# Editing a minibinder against a Nocardia tail assembly chaperone

Our target was the tail assembly chaperone from Nocardia farcinica.

Target sequence: MSRNRNRRPRPAGAPEPQDFKPKSPAEREAKGGDTVEVKFRGMTFEVAADPAKWSYWQVTQWLPSNNFANACIGLLGPGQTAKIHMRYPDLTSVGALELFSELFMEIAKATGFGNTGNS

Starting minibinder: LLMQIYGIAAMARIEVFQEAKKEGKSELLLEINKMKNKKNAKYYKELKKKMKTMSPEELLKDAREHAKKLIKEGKEYVKNN

Structure prediction before any mutation:
Amino acid sequence: MSRNRNRRPRPAGAPEPQDFKPKSPAEREAKGGDTVEVKFRGMTFEVAADPAKWSYWQVTQWLPSNNFANACIGLLGPGQTAKIHMRYPDLTSVGALELFSELFMEIAKATGFGNTGNS
Amino acid sequence: LLMQIYGIAAMARIEVFQEAKKEGKSELLLEINKMKNKKNAKYYKELKKKMKTMSPEELLKDAREHAKKLIKEGKEYVKNN
């Protein structure tokens, strides 16, 4: 039948050369893929990949004050934020500063924000 | 340009938070946050004036110098408290 089934044959071209991306229509989520995956404390989140397209009202306005919690909530949206709420129902103010600064660091690594500047 | 400047400042704050966590002093994070927010607010107030007279390259260099100062002061604060 198919003889070379390491890759999904569905995409016209070879998938991107990720180590194991057996399903990478794109192209890896590609064109529509305006998100990247961020793994954090055993949770997985999807956030907008291009910081130039981050919402001003939900994300960028919080950056001058380094309000990482509000910036992360804006990037995640309420559905993904609920995962954090459910896992840490007793999160303290200090804990939130720690958690959301670390989450934002992982988002920045995944999107290139802050290290190279996106725009 | 502003996104790059905001990113530089954000990474500086995170580095100071990571230093506090590394030293087992996470209780300092609230005070660090308060102190550094005041310094950033002052910096951004002056940035509007600088943008009228400085090139983008000069502004980025200025932001990186500000960030280095924030990191140095933050790490000293963590060490001494």
């Amino acid at each position: 039948m198919s003889r070379n089934r390491n890759r999904r044959p569905r995409p016209a071209g070879a998938p991107e050369p990720q180590d194991f991306k057996p399903k990478s229509p794109a192209e890896r989520e590609a064109k529509g893929g305006d998100t990247v995956e961020v793994k954090f404390r055993g949770m997985t989140f999807e956030v907008a990949a291009d910081p130039a397209k981050w919402s001003y009202w939900q994300v960028t306005q919080w950056l001058p004050s380094n309000n990482f919690a509000n910036a992360c909530i804006g990037l995640l949206g309420p559905g993904q934020t609920a995962k954090i709420h459910m896992r840490y129902p007793d999160l303290t103010s200090v804990g939130a500063l720690e958690l959301f600064s670390e989450l934002f660091m992982e988002i920045a690594k995944a999107t290139g924000f802050g290290n190279t500047g996106n725009s | 340009l502003l996104m790059q400047i905001y990113g530089i400042a954000a990474m500086a704050r995170i580095e100071v938070f990571q230093e506090a966590k590394k030293e087992g002093k996470s209780e300092l994070l609230l005070e660090i946050n308060k102190m550094k927010n005041k310094k950033n607010a002052k910096y951004y107030k002056e940035l509007k004036k600088k943008m009228k007279t400085m090139s983008p390259e000069e502004l980025l260099k200025d932001a990186r110098e500000h960030a280095k100062k924030l990191i140095k002061e933050g790490k000293e604060y963590v060490k001494n408290n």

Everything said here about structures and binding comes from computational prediction, and none of it was measured.

## 1. Ile14 to Met

Let's begin in the binder's first helix, with Ile14 to Met. In the starting design, our first reference, the isoleucine rested against the target's Phe68 and Met105. Predicted binding was far weaker, and the edit was dropped. The binder could no longer be placed with confidence, so we can only infer that this hydrophobic patch suited a compact, branched side chain better than a long, flexible one.

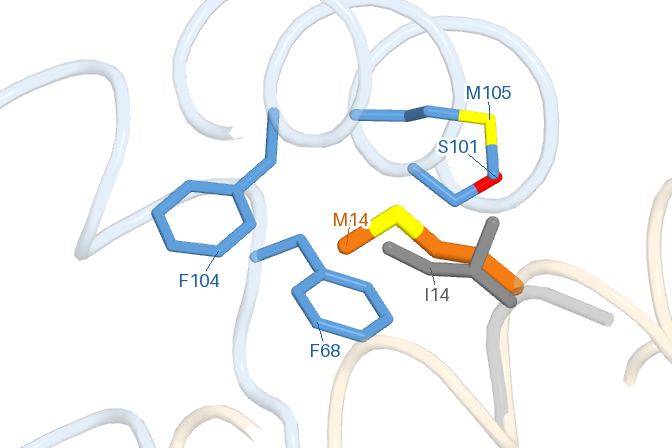
Binder Ile14 to Met near target Phe68 and Met105, with the old side chain gray, the new one orange and target residues blue. Here and below, any dashes link polar atoms that lie close in one sampled model; some don't hold up in repeat predictions, and the text doesn't count them.

## 2. Arg13 to Val

Next door on the binder came Arg13 to Val, where the arginine had lain against target Asn66 and Phe68. This variant ranked better and became the reference. Valine kept the Asn66 contact, while binder Met11 reached target Met105. Hydrogen bonds also appeared from binder Gln18 to target Glu102 and from binder Arg64 to the backbone of target Asn118. Perhaps a small, uncharged side chain let the helix settle more comfortably.

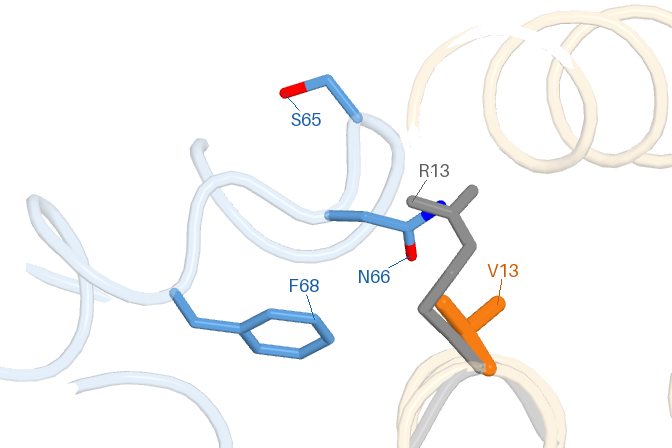
Binder Arg13 to Val beside target Ser65, Asn66 and Phe68.

## 3. Arg64 to Asn

So how much did that bond to target Asn118 matter? Arg64 to Asn, in the binder's third helix, replaced the residue that made it. Predicted binding was about the same, and the reference stood. Asparagine lost the bond and only grazed target Thr116, which suggests the bond had contributed little.

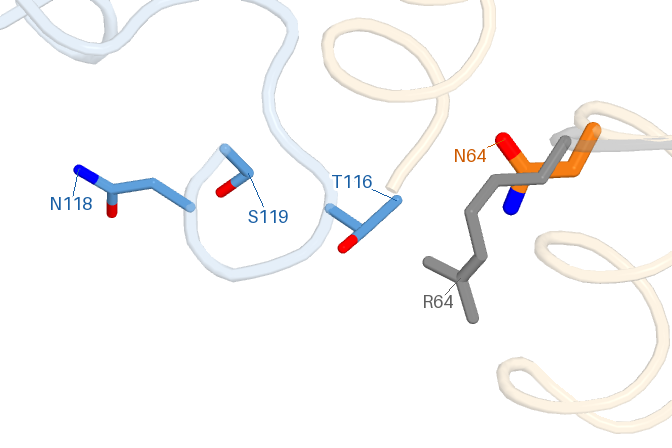
Binder Arg64 to Asn with target Thr116, Asn118 and Ser119.

## 4. Asn33 to Thr and Tyr44 to Ala

Now to the binder's second helix, where Asn33 to Thr came with Tyr44 to Ala. The asparagine had touched target Leu97, and the tyrosine target Pro64. The pair was computed to be strongly unfavorable and was discarded. No reliable complex emerged. Losing an aromatic ring against proline could be costly, as could putting a beta-branched threonine in a helix, but we cannot separate the edits.

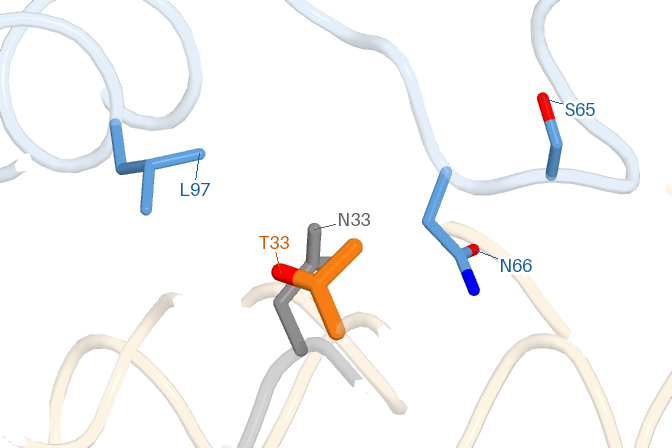
Binder Asn33 to Thr near target Ser65, Asn66 and Leu97.

## 5. Met11 to Ile

Met11 to Ile changed a binder residue that contacted target Met105, Ala108 and Gly114. The variant ranked level with the reference and was not kept. Isoleucine sat against target Phe104 and Met105. Binder Asn33 gained a hydrogen bond to target Asn66, while binder Gln18 and Arg64 lost theirs. Either hydrophobic side chain apparently served here.

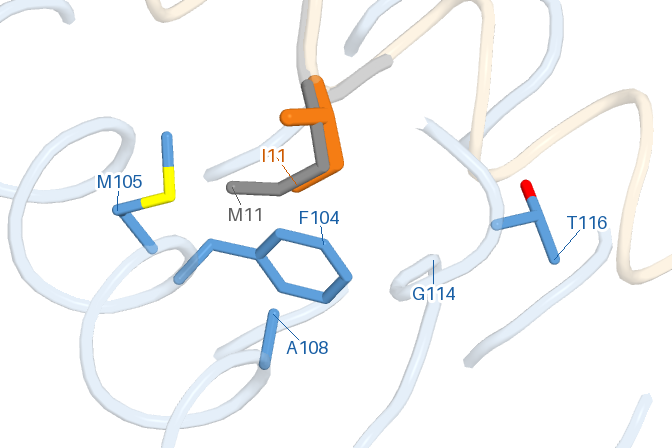
Binder Met11 to Ile among target Phe104, Met105, Ala108 and Gly114.

## 6. Leu30 to Met and Lys36 to Tyr

This variant combined the binder edits Leu30 to Met and Lys36 to Tyr. The leucine had nestled against target Ser93, Val94 and Leu97, and the lysine had brushed target Asn66. The predicted effect was negative, so neither was retained. Both new residues kept the same partners, and only binder Arg64's hydrogen bond disappeared. The contacts offered no good explanation.

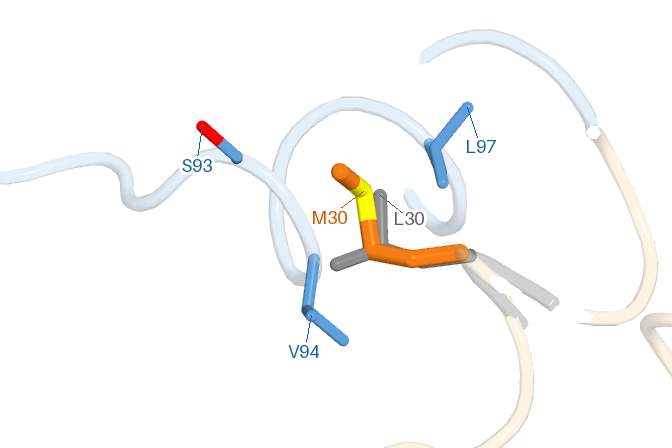
Binder Leu30 to Met against target Ser93, Val94 and Leu97.

## 7. Lys36 to Ala

Then came Lys36 to Ala alone, shortening the binder side chain at the fringe of target Asn66. Predicted binding hardly changed, and the reference stayed. Alanine remained marginally in touch, while binder Leu29 lost target Leu97 and binder Arg64 lost its bond. The lysine thus seemed dispensable, which points to the incoming methionine or tyrosine, or both, in the previous variant.

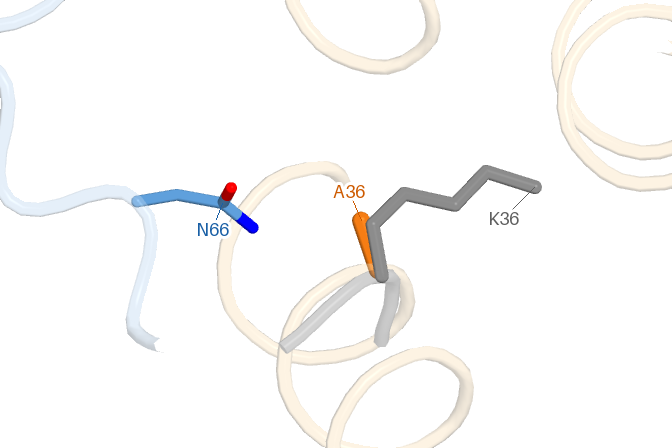
Binder Lys36 to Ala beside target Asn66.

## 8. Gly7 to Asn and Leu29 to Phe

Here two binder helices changed at once, with Gly7 to Asn and Leu29 to Phe. The glycine had skimmed target Phe113 and Gly114, while the leucine lay on target Val94, Leu97 and Glu98. Together the edits were predicted to weaken binding greatly, and they were dropped. With no trustworthy arrangement to inspect, this variant alone could not implicate either one.

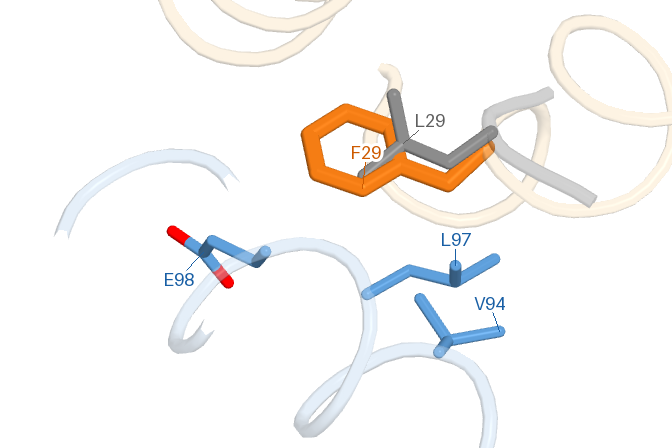
Binder Leu29 to Phe near target Val94, Leu97 and Glu98.

## 9. Gly7 to Phe

Gly7 to Phe put a large ring where the binder had only lightly met target Phe113 and Gly114. It ranked worse, and glycine stayed. Notice that the ring did find partners, in target Phe104, Ala108, Phe113 and Gly114. But binder Met11 lost target Ala108, and binder Gln18 and Arg64 lost their hydrogen bonds. The rigid ring may have made room for itself by disturbing the wider fit.

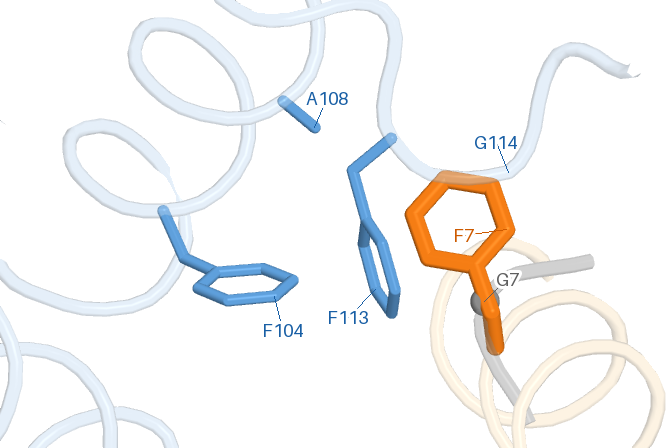
Binder Gly7 to Phe among target Phe104, Ala108, Phe113 and Gly114.

## 10. Arg64 to Ile

Back in the binder's third helix, Arg64 to Ile replaced the hydrogen bond donor to the backbone of target Asn118. The predicted effect was neutral, leaving the reference in place. Isoleucine made no lasting contact with the target, so this position again looked peripheral.

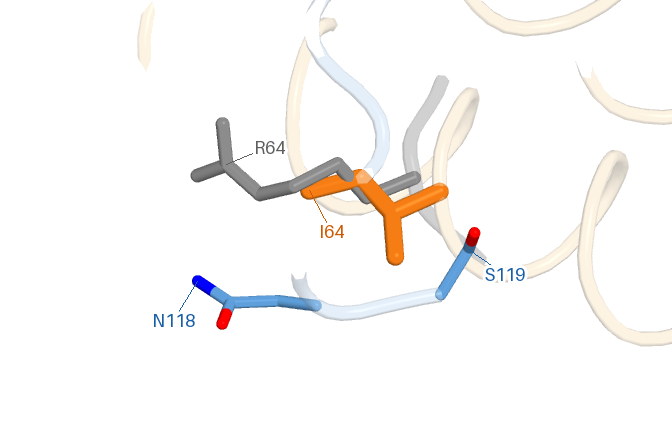
Binder Arg64 to Ile with target Asn118 and Ser119.

## 11. Ser26 to Arg

Ser26 to Arg lengthened a residue in the binder's second helix that had scarcely reached target Val94 and Glu98. The edit was predicted to strengthen binding and was carried forward. Arginine lay along Glu98 and formed a salt bridge with it, although binder Arg64 lost its hydrogen bond. The likely benefit was a positive charge with enough reach to meet this acidic part of the target.

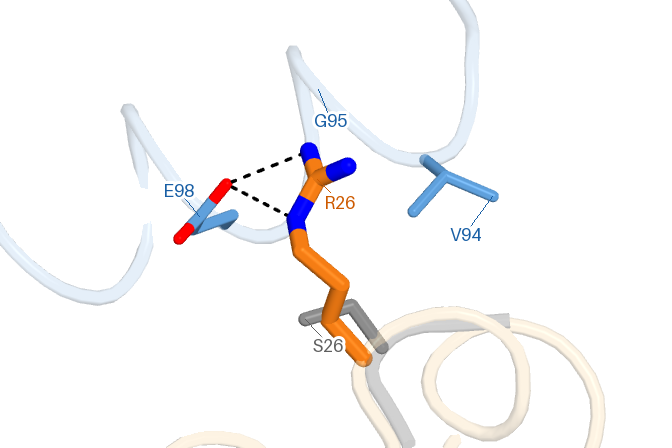
Binder Ser26 to Arg near target Val94, Gly95 and Glu98.

## 12. Asn33 to Phe and Tyr44 to Ile

Asn33 to Phe and Tyr44 to Ile revisited the binder positions touching target Leu97 and Pro64, respectively. This variant ranked far worse and was set aside. Both contacts survived, and the phenylalanine also reached target Asn66. Among other shifts, however, binder Leu30 lost target Ser93 and Val94, and binder Phe17 lost target Leu97. The second helix may have been pushed out of its seat, though either edit could have been responsible.

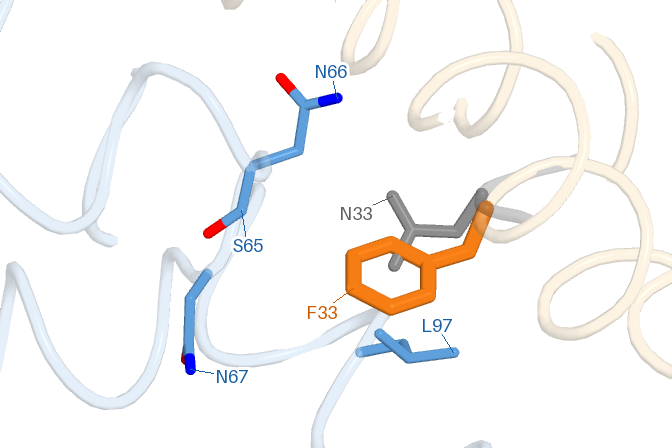
Binder Asn33 to Phe beside target Ser65, Asn66, Asn67 and Leu97.

## 13. Ala9 to Asn and Ala10 to Asn

Now consider neighbors in the binder's first helix, Ala9 to Asn and Ala10 to Asn. Ala9 had no consistent partner, and Ala10 touched target Phe68. Predicted binding was stronger, and both edits entered the reference.

Asn9 only brushed target Asn66. Asn10 hydrogen-bonded to that residue and to the backbone of target Leu63, while fitting against target Phe68 and Phe104. Binder Tyr6 also gained target Thr60 and Leu63, and binder Asn37 bonded to Asn66. A polar group can suit an aromatic neighborhood when its hydrogen bonds are satisfied, which may have happened here, but the result belonged to the pair.

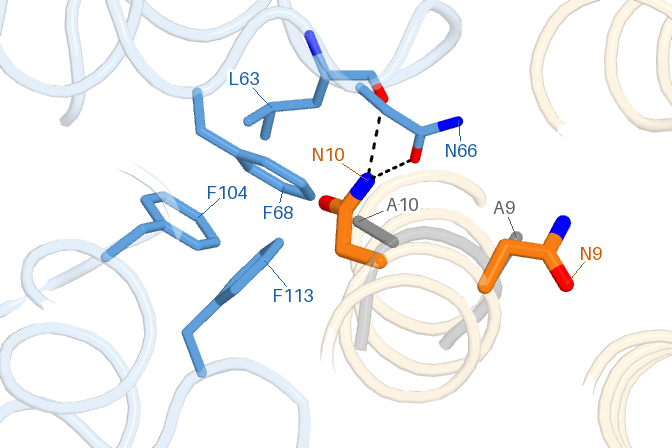
Binder Ala9 to Asn and Ala10 to Asn with target Leu63, Asn66, Phe68 and Phe104.

## 14. Tyr6 to Trp

One turn away, Tyr6 to Trp enlarged the binder ring lying on target Thr60, Leu63 and Pro64. It ranked about the same, so tyrosine remained. Tryptophan held Leu63 and Pro64 but gave up Thr60, and its extra size apparently added nothing.

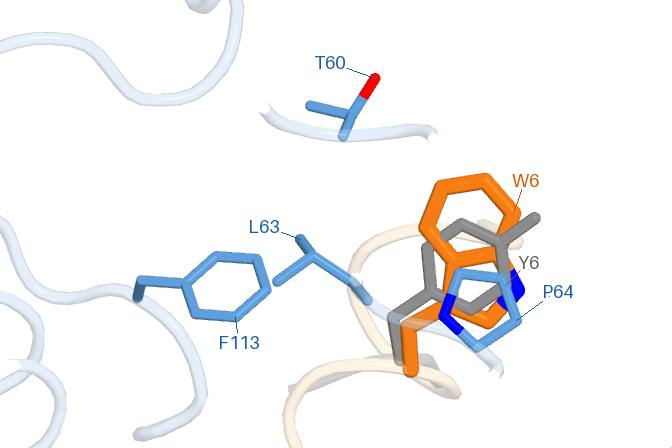
Binder Tyr6 to Trp near target Thr60, Leu63 and Pro64.

## 15. Gly7 to Gln

Gly7 to Gln brought us back to the binder's faint contact with target Phe113 and Gly114. The edit was computed to be neutral and was not adopted. Glutamine engaged both residues more fully, but binder Tyr6, Met11 and Asn37 lost contacts with target Thr60, Ala108 and Ser65, respectively. Gains and losses may have cancelled, with a flexible chain easier to accommodate than the earlier ring.

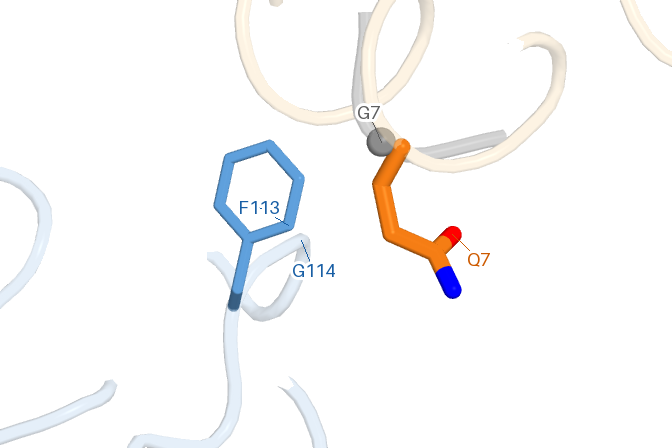
Binder Gly7 to Gln beside target Phe113 and Gly114.

## 16. Leu29 to Phe

Leu29 to Phe now appeared by itself, at a binder position contacting target Leu97 and Glu98. Predicted binding was essentially unchanged, and leucine stayed. The ring added target Val94, while contacts slipped elsewhere, including binder Leu30's with target Ser93. Think back to variant 8. This result cast suspicion on Gly7 to Asn or on the combination, although the reference had since changed.

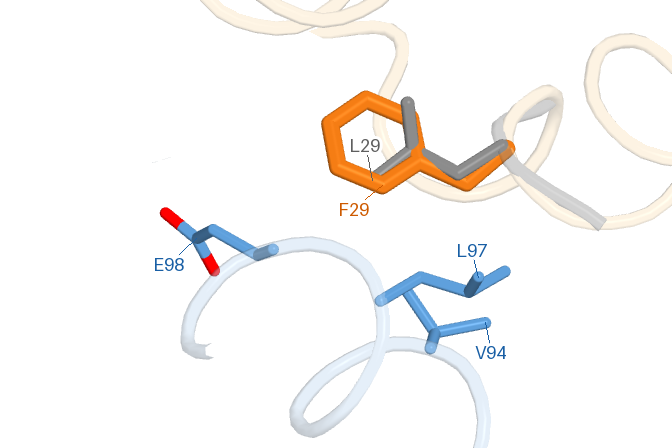
Binder Leu29 to Phe with target Val94, Leu97 and Glu98.

## 17. Phe17 to Leu

Phe17 to Leu removed a ring from the binder's first helix that had touched target Phe68 and Ser101. The predicted effect was positive, giving us a new reference. Leucine contacted target Leu97 instead, and binder Asn33 gained a hydrogen bond to the backbone of target Asn66. A smaller hydrophobic side chain plausibly let the two surfaces fit more closely.

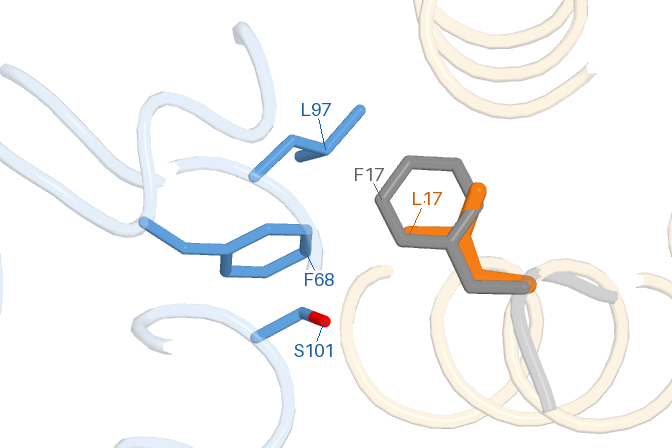
Binder Phe17 to Leu among target Phe68, Leu97 and Ser101.

## 18. Asn10 to Gly

Asn10 to Gly removed the binder side chain that bonded to target Leu63 and Asn66 and touched target Phe68 and Phe104. Predicted binding was much weaker, so asparagine was retained. Glycine made only glancing contact with Asn66 and Phe68, though binder Gln18 gained contact with target Glu102. This supported an important role for Asn10, with the caution that glycine can also destabilize a helix.

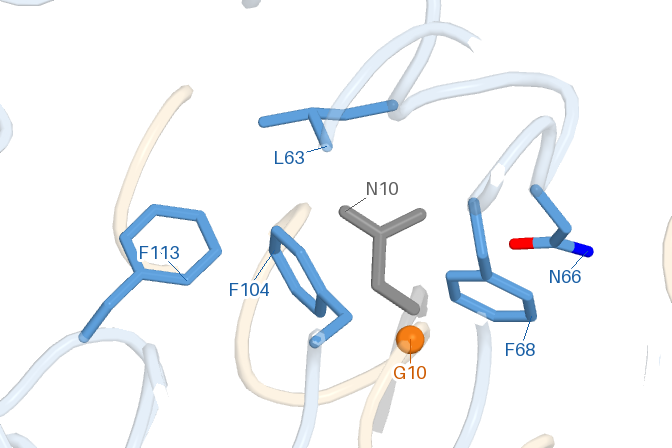
Binder Asn10 to Gly near target Leu63, Asn66, Phe68 and Phe104.

## 19. Asn33 to Val

Asn33 to Val replaced another binder asparagine, one that bonded to the backbone of target Asn66 and touched target Leu97. The variant ranked alongside the reference and was not kept. Valine preserved the Leu97 contact without the hydrogen bond, so that bond seemed optional and was probably not the main benefit of Phe17 to Leu.

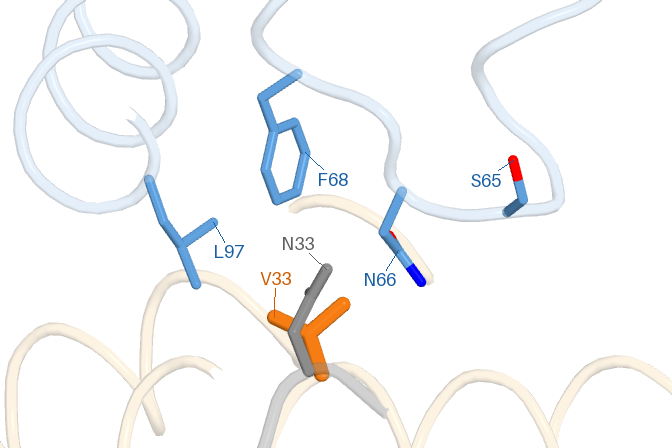
Binder Asn33 to Val beside target Asn66, Phe68 and Leu97.

## What this target wants from a binder

The best design was variant 17, which ranked far better than the start and gave a confidently predicted interface. It carried Ala9 to Asn, Ala10 to Asn, Arg13 to Val, Phe17 to Leu and Ser26 to Arg.

Final sequence: LLMQIYGINNMAVIEVLQEAKKEGKRELLLEINKMKNKKNAKYYKELKKKMKTMSPEELLKDAREHAKKLIKEGKEYVKNN

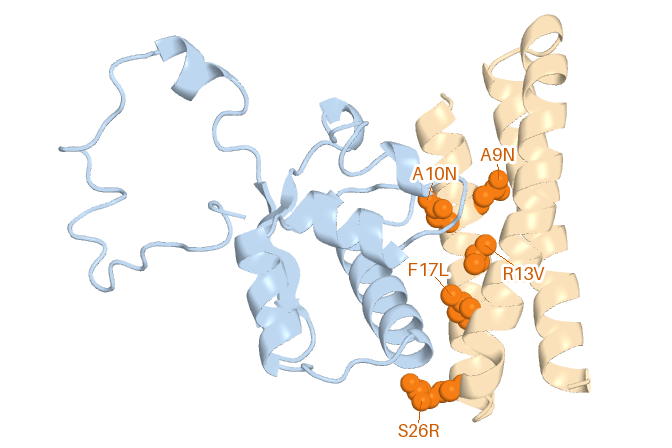
The final complex, with the target pale blue, the binder pale orange and side chains that differ from the start as orange spheres.

So what should you take away? Along the binder's first helix, the predictions favored asparagine at position 10, bonding to target Leu63 and Asn66. Nearby they favored modest hydrophobic side chains, with Val13 by target Asn66 and Phe68, Ile14 on target Phe68 and Met105, and Leu17 on target Leu97. Binder position 6 accepted tyrosine or tryptophan, and position 11 methionine or isoleucine.

On the second helix, they favored Arg26 opposite target Glu98. Binder Lys21 formed salt bridges in the same acidic region, but like the contacts of binder Met3, Gln18 and Asn37, these were never tested by an edit. Binder positions 29, 33, 36 and 64 tolerated the single edits tried.

The predictions argued against methionine at binder position 14, glycine at 10 and phenylalanine at 7, with asparagine at 7 also suspect. Binder Leu30 and Tyr44 changed only within unfavorable pairs, so keeping them is the cautious choice. Overall, the predictions favored close fit and well-placed polar groups over added bulk.